User: The target is a plasmid stabilization system protein from Gammaproteobacteria. Its site is a mostly helical surface, and the binder is a nanobody.

Target sequence: MPKVKVSKEAATELEEAAAWYEKEQVGLGSRLIDAFEHAIQLLREPNPPLTPVQGEAARLGGKKLILHRFPFSLITVQFDQTITVVAFAHHSRKPGYWKERINL

Starting nanobody: QLQLVESGGGLVQPGGSLRLSCEASGFQLVILRTYWYRQAPGKQRELVAFIRGFTNIKYADSVKGRFTISRDNAKNTVYLQMNSLRPEDTAIYYCVTSRWYLADAEDYWGKGTPVTVSS

Computed backbone of the complex, before any changes:
């Protein structure tokens, strides 16, 4: 099973999103965290529901997993046996704003 | 910086109840995975319960049906309601949190709150 890590940048984005949702409605941040955890478990599966990102970042191996019920995607790269979540990207953000995170 | 303060421990008779609290500052517990551990004198620490997100709650077999973990996000506090207490529940109870989504995250431990169950 591949090892899954979350970058500090993606973790910060997750933390900010969860805090925002929790402020909007008690318990909603908790539900976002549940959805994120489920997404992480999917990344450990043999055939995760990943699609290539758009543009040049796809050439570098950038992929995304669209989060269930929330307008976010996990942006991933894989190196060796490790999948790294480099962004927790709200769908309204500029496409590809995370591109520099892929180029290790 | 993240700090955890446990409270609510004390001396209670067998069959009694206590409610432990773990109040956090410096970070929102809603994001974290929060555990209660306990350690009796001369024994290894053991997991009692944990909570993460909305739906993920688990208990050690020794406390199922007697203990309930819960979280109040507005107060940034996790609780452990302990009912039907037994002498073997005597221990120091620790609140522990983890930024579980970081591969290299360290756990943060409170200082512990002692619970004694005796006649």

How do the two fit together?

Model: Every structure and outcome here is computed, with no binding measurements behind it. Numbering is sequential along each chain and follows no antibody scheme.

The site mixes nonpolar patches with acidic residues. In the nanobody's CDR1 loop, V30 rests on target E22 and S30, and I31 on target E15 and A18. CDR2 meets target S30, R31, D34 and E37. In CDR3, W100 covers target I33, F36 and E37, while R99 and Y101 engage target E15.

User: What does Y101->V do in the nanobody?

Model: It is predicted to be deleterious. Tyrosine lies against target A11 and E15 and hydrogen-bonds to E15. With valine, the complex cannot be modelled reliably, perhaps because the short side chain supplies neither the ring nor its hydroxyl.

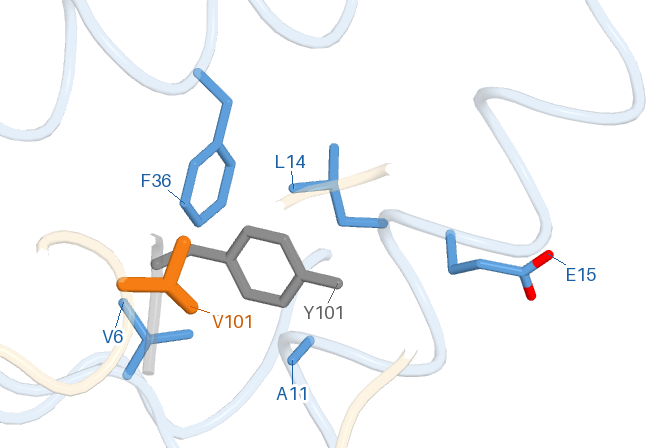
Y101->V beside target A11, L14 and E15, with the old side chain gray, the new one orange and target residues blue. The close-ups each come from a single predicted structure, whose polar contacts are dashed; only those that persist from model to model count as bonds in the text.

User: And F54->Y in CDR2?

Model: This is predicted to be neutral, so the start remains the running best. Phenylalanine contacts target S30 and R31, whereas tyrosine reaches target V26 and G27 and hydrogen-bonds to E22. Binder R52 gains a salt bridge to target D34, but framework R71 and N73 lose their bonds to target S30. The changes may cancel.

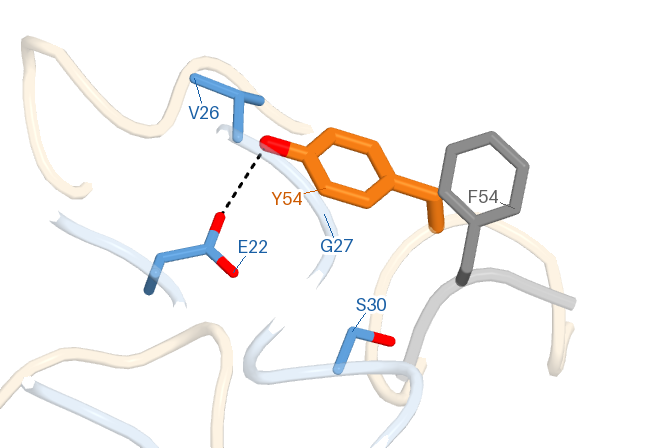
F54->Y near target E22, V26, G27 and S30, with the old binder overlaid on the new pose.

User: What about V30->F in CDR1?

Model: Predicted affinity rises sharply, and this mutant becomes the running best. The ring keeps valine's contacts with target E22 and S30 and adds A18, G29 and I33. Small alanine and glycine residues probably leave a hollow that phenylalanine fills better.

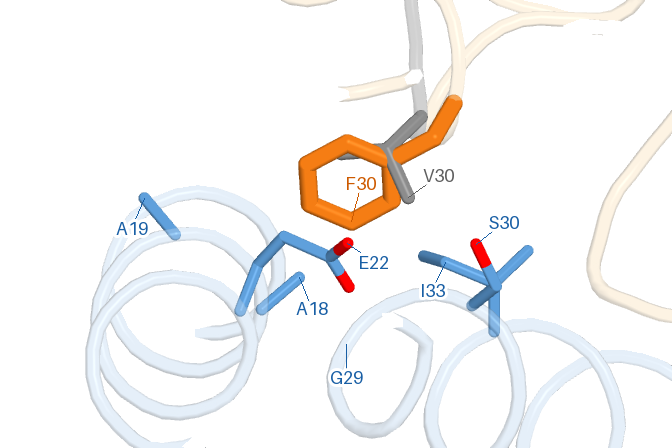
V30->F among target A18, E22, G29, S30 and I33.

User: How does R52->Q in CDR2 fare?

Model: It is computed to be strongly favorable and is carried forward. Arginine's salt bridge with target E37 disappears, and glutamine only grazes target D34 and E37. Relative to the previous running best, binder W100 gains contact with target I33. Removing a bulky side chain may let neighbors settle, though the contacts do not fully explain the gain.

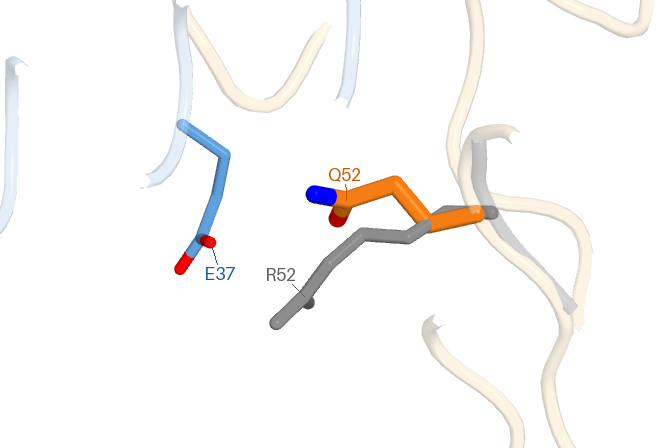
R52->Q beside target E37.

User: What happens with Q28->P and F54->A together?

Model: The pair is predicted to be beneficial, and both join the running best. In CDR1, Q28 brushes target A19, while proline makes no lasting contact. A54 retains the packing on target S30 and R31 and the backbone bond to D34, and adds a backbone-to-backbone hydrogen bond with S30. A closer approach may help, but neither mutation can be credited alone.

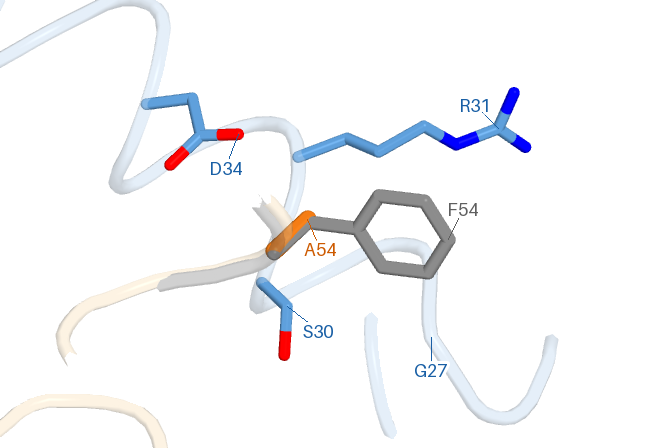
F54->A near target S30, R31 and D34.

User: And G53->V in CDR2?

Model: Predicted affinity falls steeply. Glycine sits lightly against target S30, I33 and D34. Valine presses on I33, but binder A54 loses its bond to target S30 and its packing on S30 and R31. The added bulk probably props the loop away.

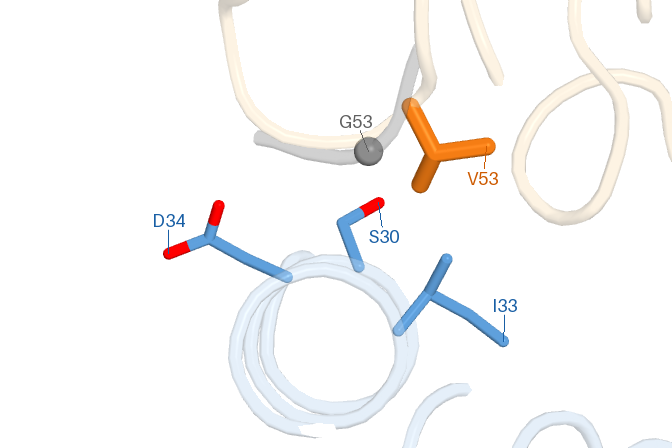
G53->V beside target S30, I33 and D34.

User: What does T55->S do in that loop?

Model: It is predicted to be neutral and is not kept. Both residues hydrogen-bond to target D34 through backbone and side chain, so threonine's methyl group appears dispensable.

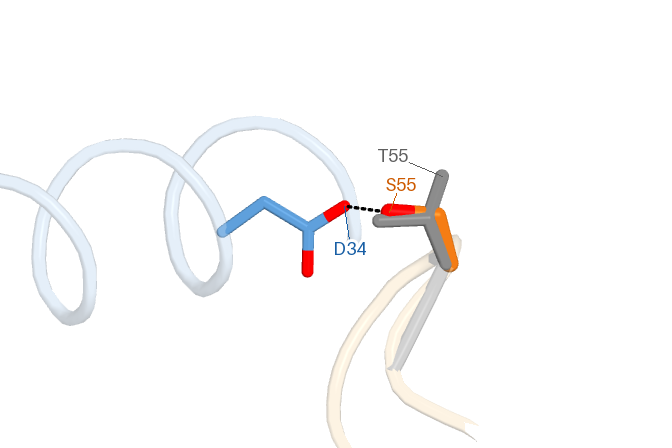
T55->S next to target D34.

User: How about Y101->F?

Model: Predicted affinity is lower. The ring still lies on target A11, L14 and E15, but the hydrogen bond to E15 is gone, and binder W100 loses contact with target I33. This suggests that the hydroxyl contributes beyond the ring's packing.

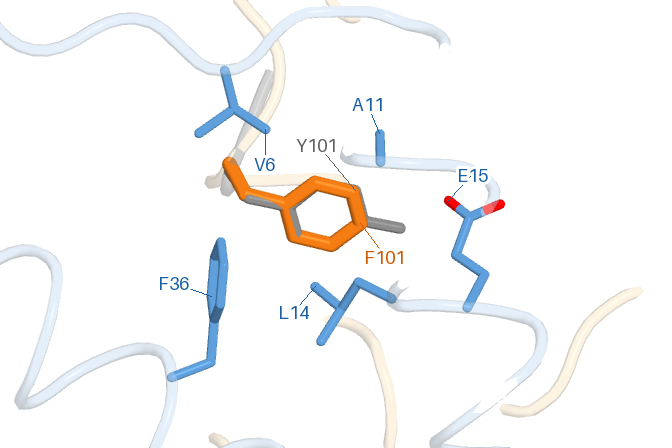
Y101->F near target A11, L14 and E15.

User: And I31->W in CDR1?

Model: It is predicted to be severely damaging. Isoleucine now spans target E15, A18 and I33, while tryptophan keeps only E15. Binder F27 also parts from target E15, and binder F30 from target S30 and I33. The large ring seems to disturb the whole loop's fit.

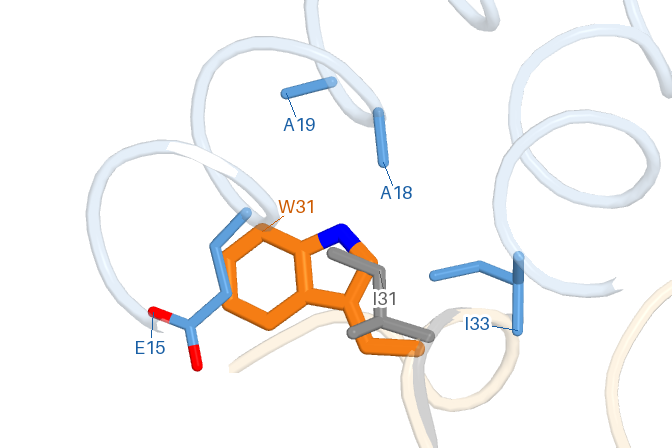
I31->W among target E15, A18, A19 and I33.

User: What about A54->V with Y101->I?

Model: This mutant is computed to be highly unfavorable. V54 lacks alanine's backbone bond to target S30. I101 touches target A11, L14 and F36 but gives up E15, and binder F30 and I31 both lose target I33. Either mutation, or both, could be responsible.

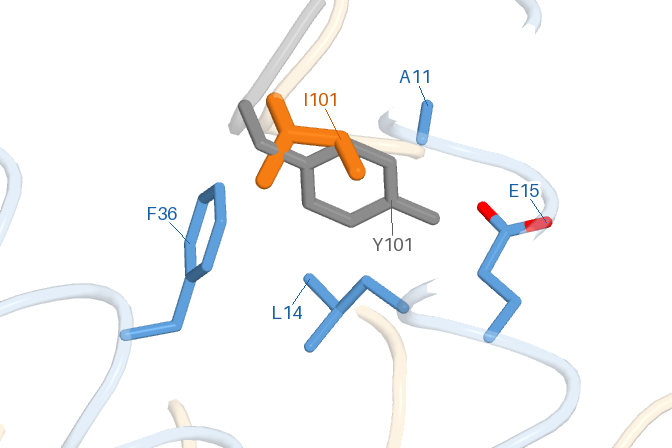
Y101->I beside target A11, L14, E15 and F36.

User: How does I31->N fare?

Model: Predicted affinity is much lower. Asparagine merely skims target E15, A18 and I33, where isoleucine packs, and binder F30 loses target S30 and I33. A polar amide probably suits this largely nonpolar spot poorly.

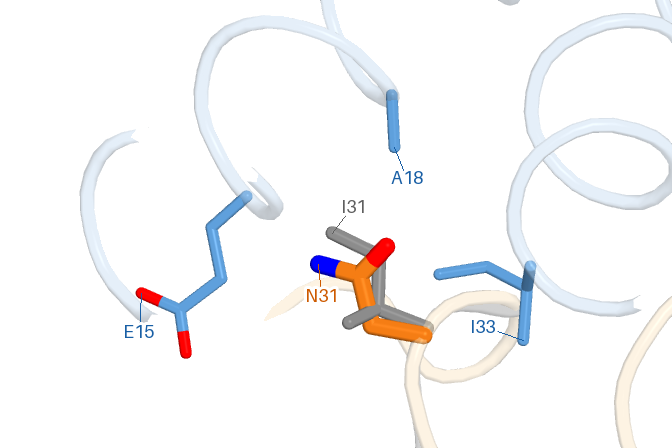
I31->N near target E15, A18 and I33.

User: And T55->V?

Model: It is predicted to be tolerated, with no clear change, and T55 stays. Valine keeps only the backbone bond to target D34, while binder A54 loses its bond to target S30 and its contact with R31. Apparently neither the hydroxyl nor that S30 bond is essential.

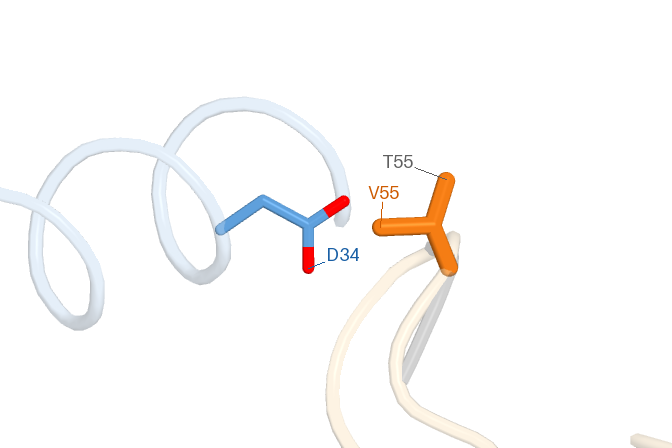
T55->V next to target D34.

User: What do F30->K and I31->L do together?

Model: They are predicted to be strongly deleterious. F30 and I31 jointly cover the patch around target A18 and I33. The mutant has no dependable modelled arrangement, so its contacts cannot show what each mutation does.

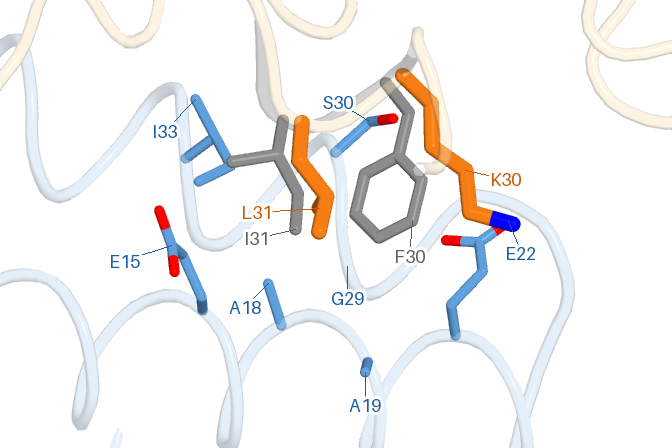
F30->K and I31->L near target E15, A18, E22, S30 and I33.

User: What about R99->H in CDR3?

Model: Predicted affinity is about the same, and R99 stays. Arginine forms a salt bridge with target E15 but also sits near the positive target K8. Histidine hardly reaches E15, so losing an attraction may be offset by relieving a repulsion.

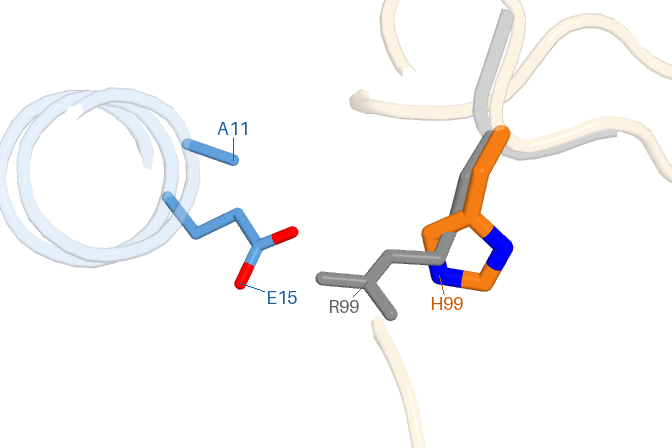
R99->H beside target A11 and E15.

User: And I31->L with Q52->A?

Model: The combination is computed to be unfavorable. Leucine holds target E15 and I33 but misses A18, while alanine, like glutamine, scarcely meets target D34 and E37. Binder F30 and W100 both lose target I33, and F30 also loses target S30. New contacts, including a salt bridge from binder R33 to target E37, apparently fail to compensate. The two mutations' effects cannot be separated.

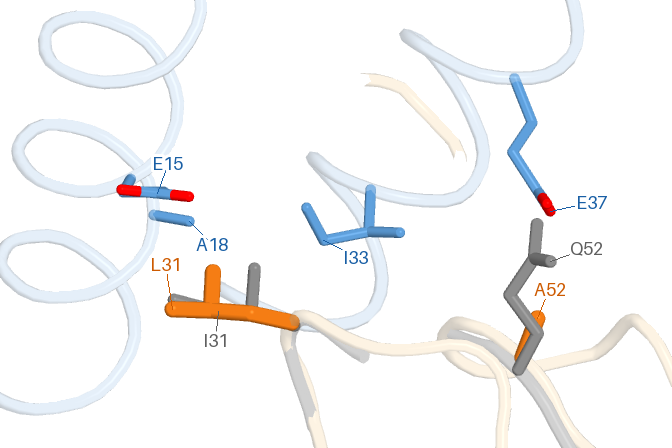
I31->L and Q52->A near target E15, A18, I33 and E37.

User: How does T34->M in CDR1 fare?

Model: Predicted affinity falls. Neither side chain has a stable contact with the target, yet binder F30 loses target I33. An indirect change in loop shape is possible, but the contacts leave the cause unclear.

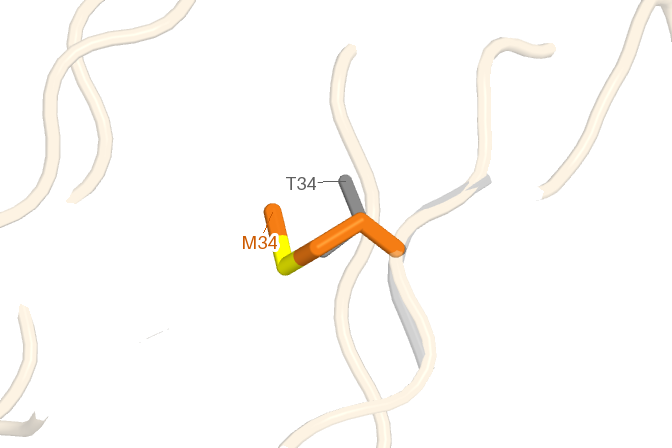
T34->M, with no target residue near enough to draw.

User: What does F30->K do alone?

Model: It is predicted to be very damaging. Lysine stays against target E22 but abandons A18, G29, S30 and I33. Although binder Q52 and N56 gain hydrogen bonds to target E37, a flexible, charged chain seems a poor substitute for the ring's broad surface.

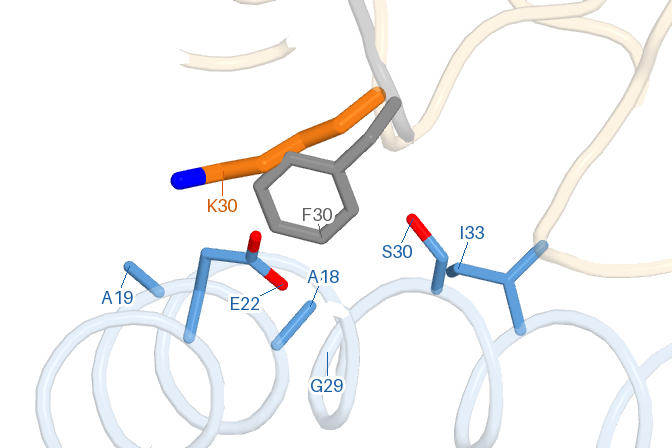
F30->K among target A18, E22, G29, S30 and I33.

User: And G53->Y?

Model: This is computed to be strongly unfavorable. Where glycine makes only glancing contact, tyrosine leans on target D34 and E37 and hydrogen-bonds to E37. As with valine, binder A54 loses its hold on target S30 and R31, which again suggests crowding.

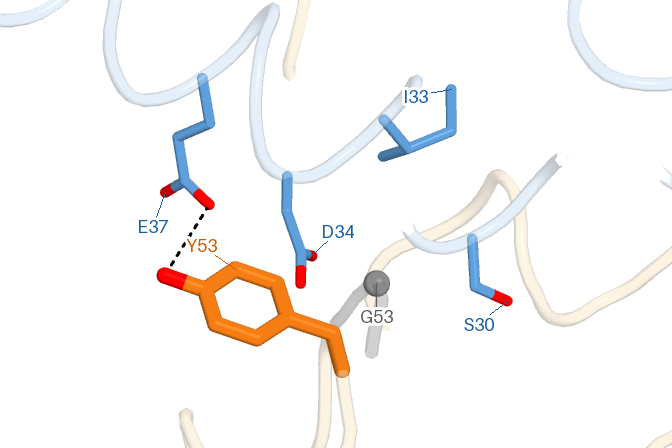
G53->Y beside target S30, I33, D34 and E37.

User: What about G53->E?

Model: Predicted affinity falls sharply. Glutamate lies against target D34, bringing two negative charges together, and binder A54 again loses target S30 and R31. Repulsion may contribute, but uncharged valine and tyrosine also fare badly, so lack of room is the likelier shared cause.

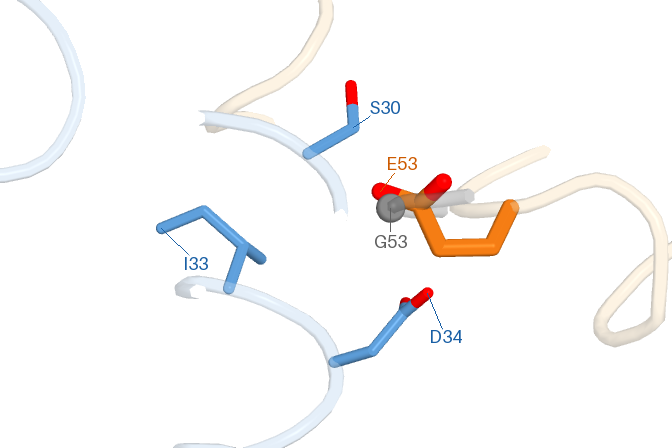
G53->E near target S30, I33 and D34.

User: Which design is best overall, and what does this target want from a binder?

Model: The best carries Q28->P, V30->F, R52->Q and F54->A, and its predicted affinity is far higher than the start's, with a confidently modelled interface.

Final sequence: QLQLVESGGGLVQPGGSLRLSCEASGFPLFILRTYWYRQAPGKQRELVAFIQGATNIKYADSVKGRFTISRDNAKNTVYLQMNSLRPEDTAIYYCVTSRWYLADAEDYWGKGTPVTVSS

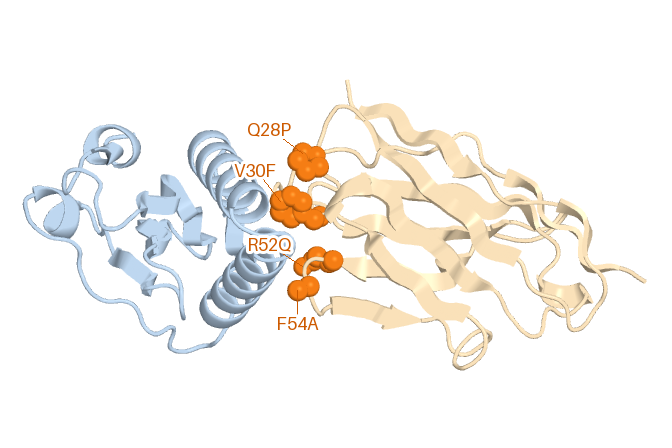
The whole final complex, with the target pale blue, the binder pale orange and the mutated side chains as orange spheres.

The predictions favor closely fitted nonpolar packing around target A18 and I33, supplied by an aromatic F30 and a medium-sized I31. At binder position 101 they favor tyrosine, which both packs and hydrogen-bonds to target E15. Binder W100 and framework R71 and N73 also carry contacts, though no mutant tests them.

In CDR2, they favor glycine at 53 and glutamine over arginine at 52. Alanine suffices at 54, and binder positions 55 and 99 allow some variation.

They disfavor lysine at binder position 30, oversized or polar residues at 31, methionine at 34 and bulk at 53. Despite the site's acidity, extra polar bonds to target E37 do not appear to repay lost packing.